# Design review: a nanobody against ribosome-binding factor A

## The starting pose

The target is ribosome-binding factor A from an unclassified Parcubacteria group bacterium, a protein that helps the small ribosomal subunit mature. The binder is a nanobody of 114 residues. Both chains are numbered sequentially as shown here.

Target sequence: MSERMLHVNERIQQVLAEVLSKEAEIPAEYFISVTKVNCAPNLRNAFVSVSIFPFAKAKEGLEYLNKHKRFIQGLFGEHINLKFTPVIEYRLDESEQTADEIYQIIDHL

Starting binder sequence: DVQLQESGGGLVQAGGSLRLSCAASGSISSLLWVGWWRQAPGKEREFVARILFNGGTFLADSVKGRFTISIDSAENTLALQMNRLKPEDTAVYYCFAINKREYWGQGTQVTVSS

Computed backbone of the complex, before any changes:
Amino acid sequence: MSERMLHVNERIQQVLAEVLSKEAEIPAEYFISVTKVNCAPNLRNAFVSVSIFPFAKAKEGLEYLNKHKRFIQGLFGEHINLKFTPVIEYRLDESEQTADEIYQIIDHL
Amino acid sequence: DVQLQESGGGLVQAGGSLRLSCAASGSISSLLWVGWWRQAPGKEREFVARILFNGGTFLADSVKGRFTISIDSAENTLALQMNRLKPEDTAVYYCFAINKREYWGQGTQVTVSS
Repeated sequence: MSERMLHVNERIQQVLAEVLSKEAEIPAEYFISVTKVNCAPNLRNAFVSVSIFPFAKAKEGLEYLNKHKRFIQGLFGEHINLKFTPVIEYRLDESEQTADEIYQIIDHL
Repeated sequence: DVQLQESGGGLVQAGGSLRLSCAASGSISSLLWVGWWRQAPGKEREFVARILFNGGTFLADSVKGRFTISIDSAENTLALQMNRLKPEDTAVYYCFAINKREYWGQGTQVTVSS
């Protein structure tokens, strides 16, 4: 990944995290963190991985984000200063659970 | 890793009060989100109240005005003051915290008799 794209991904992560925490009216029972951003080099689209707690409600929290996607996209666009405003695509980040599963497998080999 | 232990549950008559406490193994002020969930028999776990790292508090509509959530920094505990208890408040109450992971206590039973 180019140094430019690392900077773009970091900027998207910062702006989106602030929007989600301050302006997006996320229900108080969810805690949502932006964990990873992969923006296309043409700046048209970005995949955003989120952790949503508690895990038992993670799918409901993702459905909330998708239901309010246009509203959040508008807020994001007001704060991001890029040549294009990437369309955000949300995904759940389950990487910590997956890492734990791998360690358990390794311990039994 | 954070270990959470609840105390203060019990049996109380409707209209009464209880105070729940949750002790944490690490500094409770270092946690991003600390709060309470509850689960009645045959129902899903439901949100009760939480405090964010910045001190911002939020209570569910069903308990707003009756419950108060606070942190006791000197004792390193999270507290839930429950006043004007109703039979509908009968549940196991779980302390819950978020750092990089979610952490749950084992739960404390609250039973409100009519």

The nanobody sits on a mixed surface. Two target strands offer Phe31 and Phe53, two loops offer Ala28 and Glu29 on one side and Pro54 to Lys57 on the other, and a helix adds the acidic Glu96. In CDR1, the binder's Leu32 and Trp33 lie against the target's Phe31. In CDR2, Phe58 covers Ala28. In CDR3, Phe96 rests on Pro54, Ile98 sits between Phe31 and Phe53, Arg101 forms salt bridges with Glu96 and Asp100, and Glu102 hydrogen-bonds to the backbone of Phe55. Framework residues Trp37 and Phe47 add contacts around Glu29.

Structures and effects alike are computed, by comparing how a prediction model rates each interface, and nothing here is measured. Each candidate is judged against the working design, which is the best one so far.

## CDR3 against the helix and the Phe53–Phe55 stretch

The first candidate carries two mutations, Arg101→Leu and Glu102→Asp. Arg101 holds the salt bridges to the target's Glu96 and Asp100, while Glu102 touches Phe53, Pro54 and Phe55 and bonds to the Phe55 backbone. The pair is expected to be a much weaker binder, so the working design stays as it is. The model no longer places the interface with confidence, leaving no new contacts to read. Loss of charge pairing at 101 and a shorter acid at 102 could both contribute.

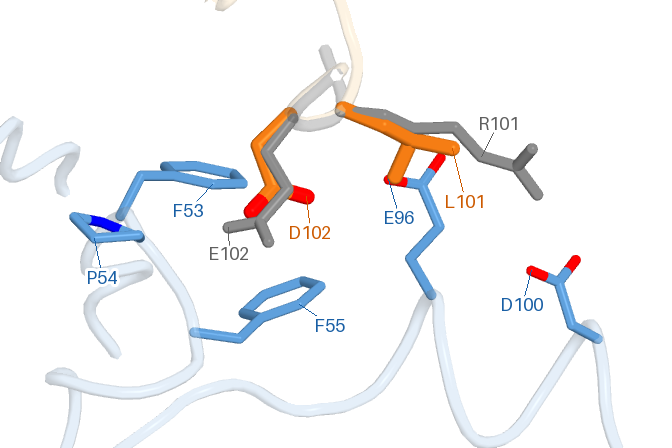
Arg101→Leu and Glu102→Asp laid onto the earlier pose, with old side chains gray, new ones orange and target residues Phe53, Pro54, Phe55, Glu96 and Asp100 blue. Throughout, dashed lines are the polar contacts of just the one model drawn; some don't hold up in repeat predictions, and the text doesn't count them.

The next candidate makes Glu102→Asp alone, keeping Arg101. It is expected to reduce affinity, and the working design is unchanged. Again the placement is uncertain. Aspartate keeps the negative charge but is one carbon shorter, so it may reach the Phe55 backbone less easily in this setting.

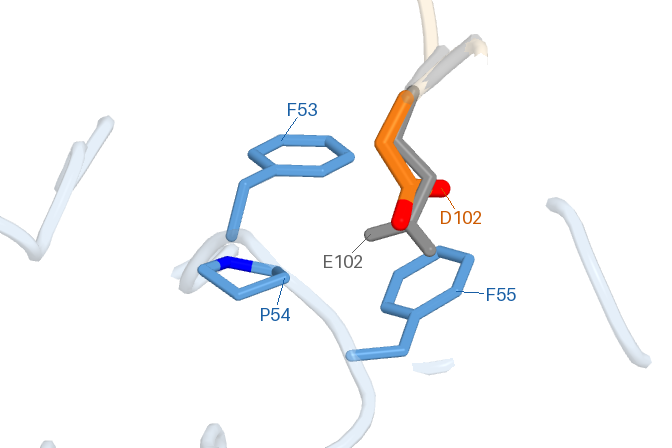
Glu102→Asp laid onto the earlier pose, beside the target's Phe53, Pro54 and Phe55.

Another candidate combines Ile98→Val with Arg101→Leu. Ile98 lies against the target's Phe31 and Phe53, and Arg101 pairs with the two helix acids. This combination is expected to help, and it becomes the working design. Val98 keeps both phenylalanine contacts, while Leu101 gives up the salt bridges and only grazes Phe53. Valine is still a greasy side chain suited to aromatic neighbours, which may explain why that contact survives. The contacts don't explain the gain itself, nor which mutation brings it.

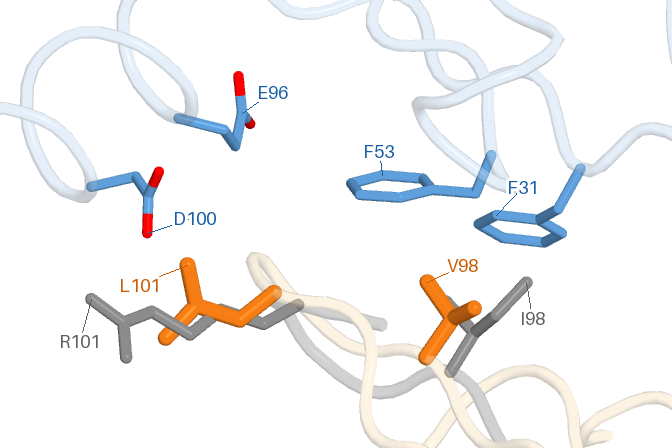
Ile98→Val and Arg101→Leu, with the target's Phe31, Phe53, Glu96 and Asp100.

## CDR1 over Phe31

Here the mutation is Trp33→Met, at a position where the tryptophan lies on the target's Phe31. It is predicted to be harmless, with no real change in either direction, so the working design keeps Trp33. Met33 holds the same contact. Methionine is long, flexible and nonpolar, and that is probably enough to cover a phenylalanine without an aromatic ring.

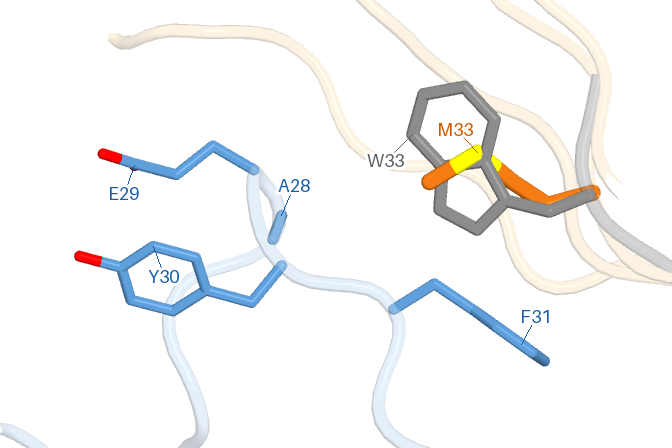
Trp33→Met, near the target's Ala28, Glu29, Tyr30 and Phe31.

## The acid at 102, with Val98 and Leu101 in place

Glu102→Asp is now tried alone in the new working design, where Glu102 still touches Phe53, Pro54 and Phe55 and bonds to the Phe55 backbone. It is predicted to destabilize the complex strongly, and Glu102 stays. No confident arrangement emerges. The shorter reach of aspartate remains a plausible cause, perhaps felt more keenly without the arginine's salt bridges next door.

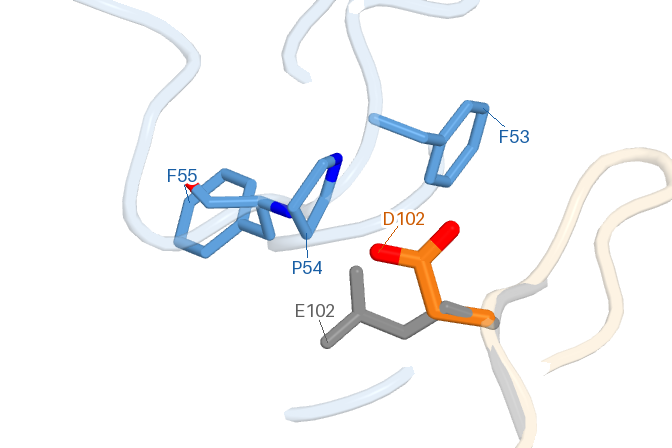
Glu102→Asp laid onto the earlier pose, with the target's Phe53, Pro54 and Phe55.

## CDR2 over Ala28, and Phe96 on Pro54

One candidate pairs Arg50→His with Phe96→Thr. Arg50 makes only light contact with the target's Ala28, whereas Phe96 rests firmly on Pro54. The pair is expected to hurt badly, and the working design is kept. The binding arrangement is no longer confidently predicted. Threonine is small and partly polar, so it probably can't replace the broad aromatic face that Phe96 offers to proline, though the histidine may share the blame.

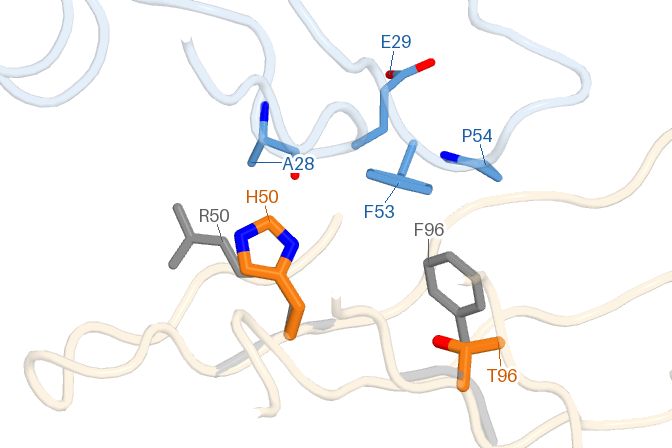
Arg50→His and Phe96→Thr laid onto the earlier pose, with the target's Ala28, Glu29, Phe53 and Pro54.

Next comes Phe58→Ala, alone, at the CDR2 residue that covers the target's Ala28. It is predicted to be helpful, and Ala58 joins Val98 and Leu101 in the working design. The new side chain only brushes Ala28. A bulky ring may gain little from so small a partner, and trimming it could relieve crowding.

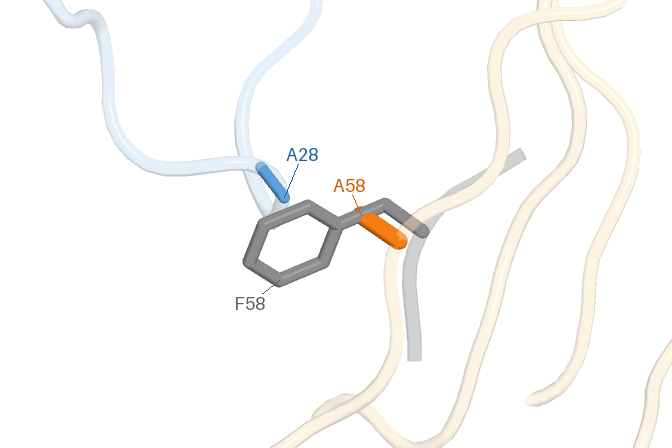
Phe58→Ala, facing the target's Ala28.

## CDR3 from 99 to 102

Glu102→Tyr replaces the acid that contacts Phe53, Pro54 and Phe55 and bonds to the Phe55 backbone. The candidate is expected to be a far weaker binder, so Glu102 remains. Its pose is not reliable enough to give contacts. Tyrosine brings an aromatic ring but loses the negative charge, and its bulk may not fit where the acid sat.

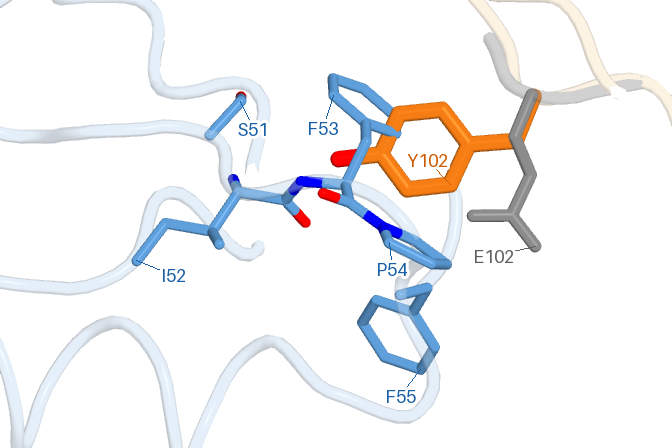
Glu102→Tyr laid onto the earlier pose, with the target's Ser51, Ile52, Phe53, Pro54 and Phe55.

A triple candidate carries Val34→Ile, Asn99→Arg and Leu101→Arg. Val34 and Asn99 have no steady target contact, and Leu101 only grazes Phe53. Affinity is expected to stay about the same, and the working design doesn't change. Arg101 now reaches the target's Asp100, with a salt bridge, and Tyr103; Ile34 and Arg99 still touch nothing steadily. A charge pair at the helix is evidently possible, but any benefit may be offset by the cost of stripping water from the charges.

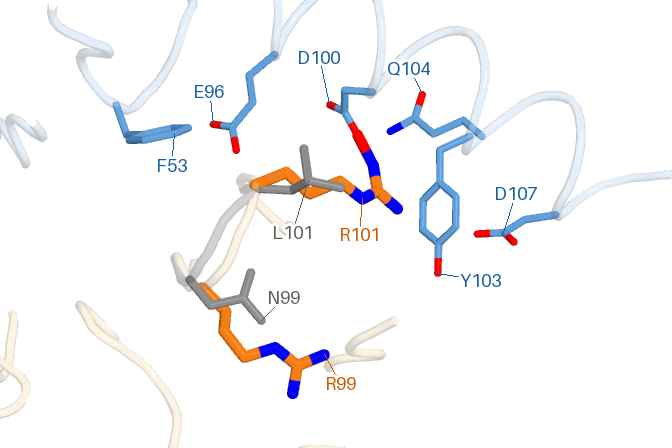
Asn99→Arg and Leu101→Arg, with the old binder laid onto the new pose, near the target's Phe53, Glu96, Asp100, Tyr103, Gln104 and Asp107.

Leu101→Ile then tests a different shape at the position that grazes Phe53. It is predicted to be neutral, and Leu101 stays. Ile101 makes the same slight contact, as might be expected from two nonpolar side chains of equal size.

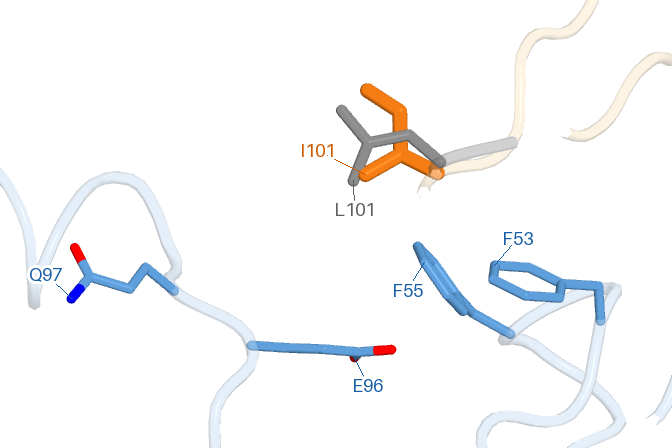
Leu101→Ile, near the target's Phe53, Phe55, Glu96 and Gln97.

## CDR1 and CDR2 changed together

One candidate joins Leu32→Ile, Trp33→Leu and Arg50→Tyr. Leu32 and Trp33 both lie on the target's Phe31, and Arg50 lightly touches Ala28. The set is predicted to be very harmful, and all three original residues stay. The model finds no dependable placement. Since Ile32 and Leu33 remain nonpolar, the loss of arginine's charge at 50 is one possible factor, but the three effects can't be separated.

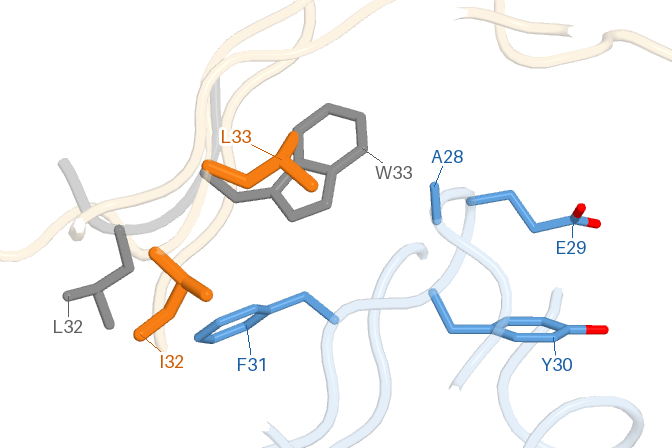
Leu32→Ile and Trp33→Leu laid onto the earlier pose, with the target's Ala28, Glu29, Tyr30 and Phe31.

A related candidate uses Trp33→Val and Arg50→Leu, at the residues facing Phe31 and Ala28. It is expected to reduce affinity greatly, and the working design holds. There is no trustworthy pose to inspect. Valine is much smaller than tryptophan and may cover Phe31 poorly, while leucine removes the charge at 50.

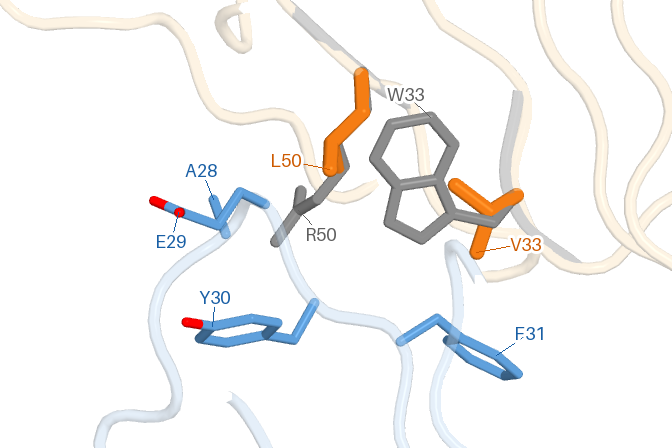
Trp33→Val and Arg50→Leu laid onto the earlier pose, with the target's Ala28, Glu29, Tyr30 and Phe31.

Trp33→Thr, Arg50→Asn and Glu102→Asp come next as a set, touching the Phe31, Ala28 and Phe53–Phe55 contacts at once. The candidate is expected to be a far weaker binder and is set aside. Its interface can't be placed confidently. Small, polar threonine is a poor match for a phenylalanine, which may be part of the reason.

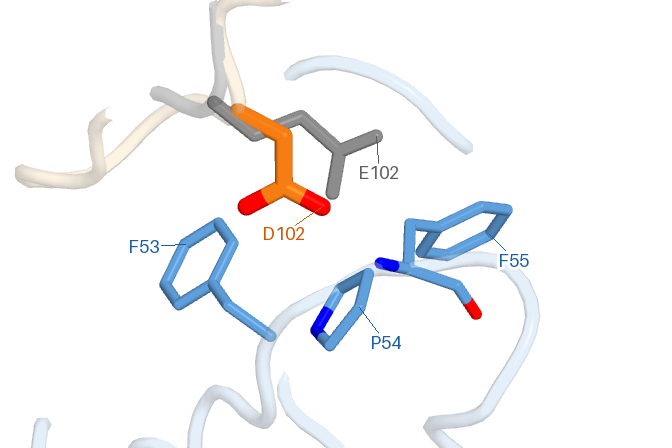
Glu102→Asp from this set, laid onto the earlier pose, with the target's Phe53, Pro54 and Phe55.

## Wider changes across the loops

This candidate combines Leu32→Lys, Leu101→Lys and Glu102→Pro. Leu32 lies on Phe31, Leu101 grazes Phe53, and Glu102 holds the Phe55 backbone. The set is predicted to destabilize the complex severely, so none of it is kept. The binder shifts: Lys32 still meets Phe31 and Lys101 meets Glu96, but Pro102 touches only Phe53. Proline has no side-chain group for hydrogen bonding, so the lost bond is a likely contributor.

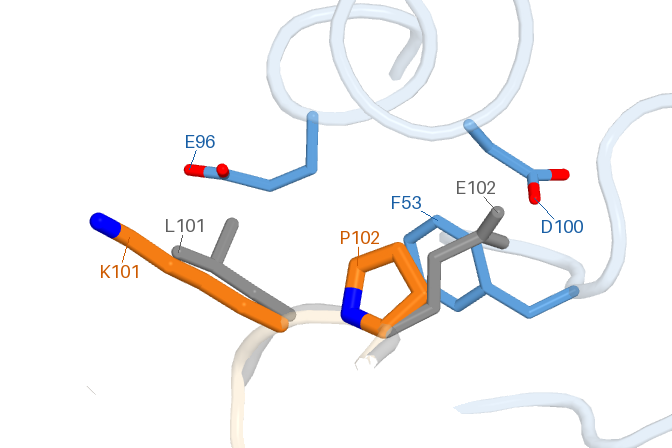
Leu101→Lys and Glu102→Pro, with the old binder laid onto the new pose, near the target's Phe53, Glu96 and Asp100.

Leu52→Phe, Phe96→Ile and Ala58→Lys form another set. Leu52 lies on the target's Phe31, Phe96 on Pro54, and Ala58 brushes Ala28. The candidate is expected to hurt severely, and the working design stands. No confident contacts remain. Isoleucine is nonpolar but lacks the aromatic ring, which may weaken the match to Pro54; a larger residue at 52 and a charge at 58 may matter too.

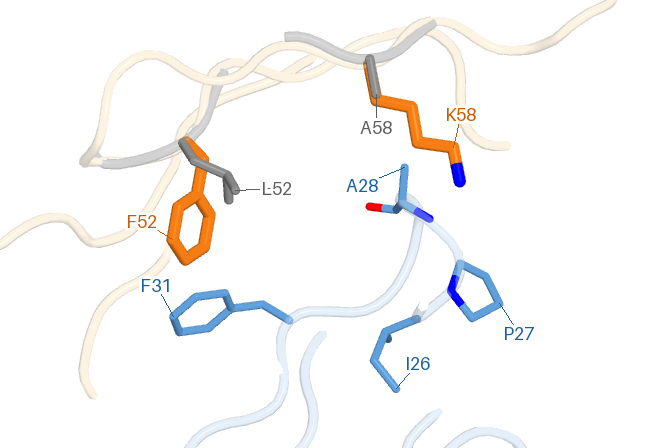
Leu52→Phe and Ala58→Lys laid onto the earlier pose, with the target's Ile26, Pro27, Ala28 and Phe31.

Leu52→Tyr comes with Glu102→Ile, altering the Phe31 contact and the Phe55 backbone bond. Affinity is expected to fall sharply, and both original residues stay. The predicted placement is unreliable. Isoleucine can neither carry a charge nor form the side-chain hydrogen bond, a probable part of the loss.

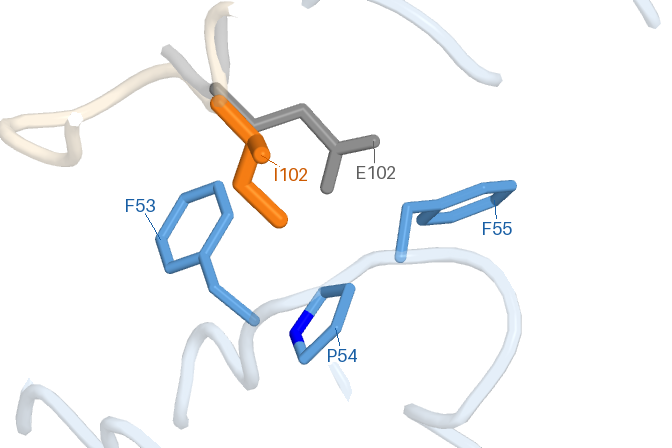
Glu102→Ile laid onto the earlier pose, with the target's Phe53, Pro54 and Phe55.

A further candidate brings together Leu32→Asn, Trp33→Met and Glu102→Asp. The two CDR1 residues lie on Phe31, and Glu102 touches Phe53, Pro54 and Phe55 while bonding to the Phe55 backbone. The combination is expected to enhance affinity and becomes the working design. Asn32 and Met33 still meet Phe31, and Asp102 keeps Phe53 and the backbone bond. Arg50 gains a hydrogen bond to the Ala28 backbone, and Lys100 and Leu101 now meet Glu96, though Val98 loses Phe31. These added contacts may outweigh the loss, but no single mutation can be credited.

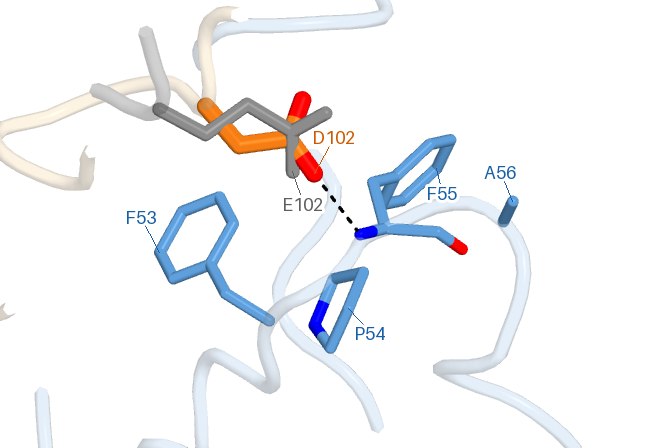
Glu102→Asp from this set, with the target's Phe53, Pro54, Phe55 and Ala56.

## The final interface

The last working design is the best overall, and is expected to be a much stronger binder than the starting design. It carries Asn32, Met33, Ala58, Val98, Leu101 and Asp102.

Final binder sequence: DVQLQESGGGLVQAGGSLRLSCAASGSISSLNMVGWWRQAPGKEREFVARILFNGGTALADSVKGRFTISIDSAENTLALQMNRLKPEDTAVYYCFAVNKLDYWGQGTQVTVSS

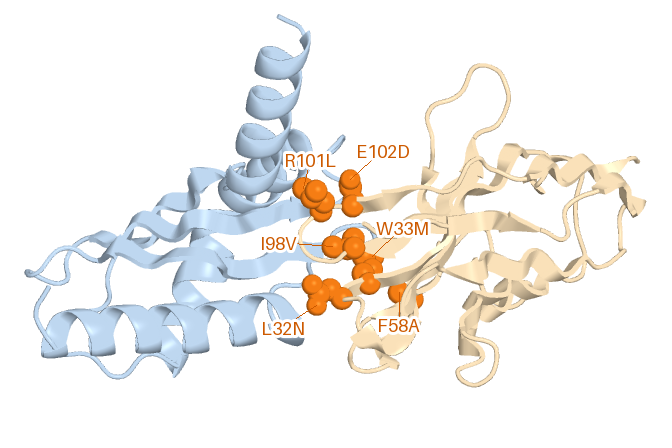
The whole final complex, with the target pale blue, the binder pale orange and the side chains that differ from the start shown as orange spheres.

## What this target wants from a binder

The predictions favor a binder that covers Phe31 from CDR1 and CDR2. At 33, a large nonpolar side chain suits: tryptophan and methionine both work, while leucine, valine and threonine appear only in sets that fail. Position 32 accepts leucine, or asparagine in the final combination. Leu52 is best kept, since phenylalanine and tyrosine there both come in failing sets.

Phe96 belongs against Pro54, and its replacements, threonine and isoleucine, fare badly in company. Arg50 also merits keeping: every set that removes it fails, and in the final design it bonds to the Ala28 backbone. At 58, small alanine is favored over phenylalanine, the one gain that a single mutation isolates.

At 98, valine serves well beside Phe53. Position 101 is forgiving: leucine and isoleucine look equivalent, and arginine's salt bridge brings no clear advantage. Position 102 wants an acid that can bond to the Phe55 backbone. Glutamate is the safer choice, because aspartate is harmful alone and succeeds only alongside Asn32 and Met33. Tyrosine is best avoided there, and proline and isoleucine look unpromising, though they were tried only in sets.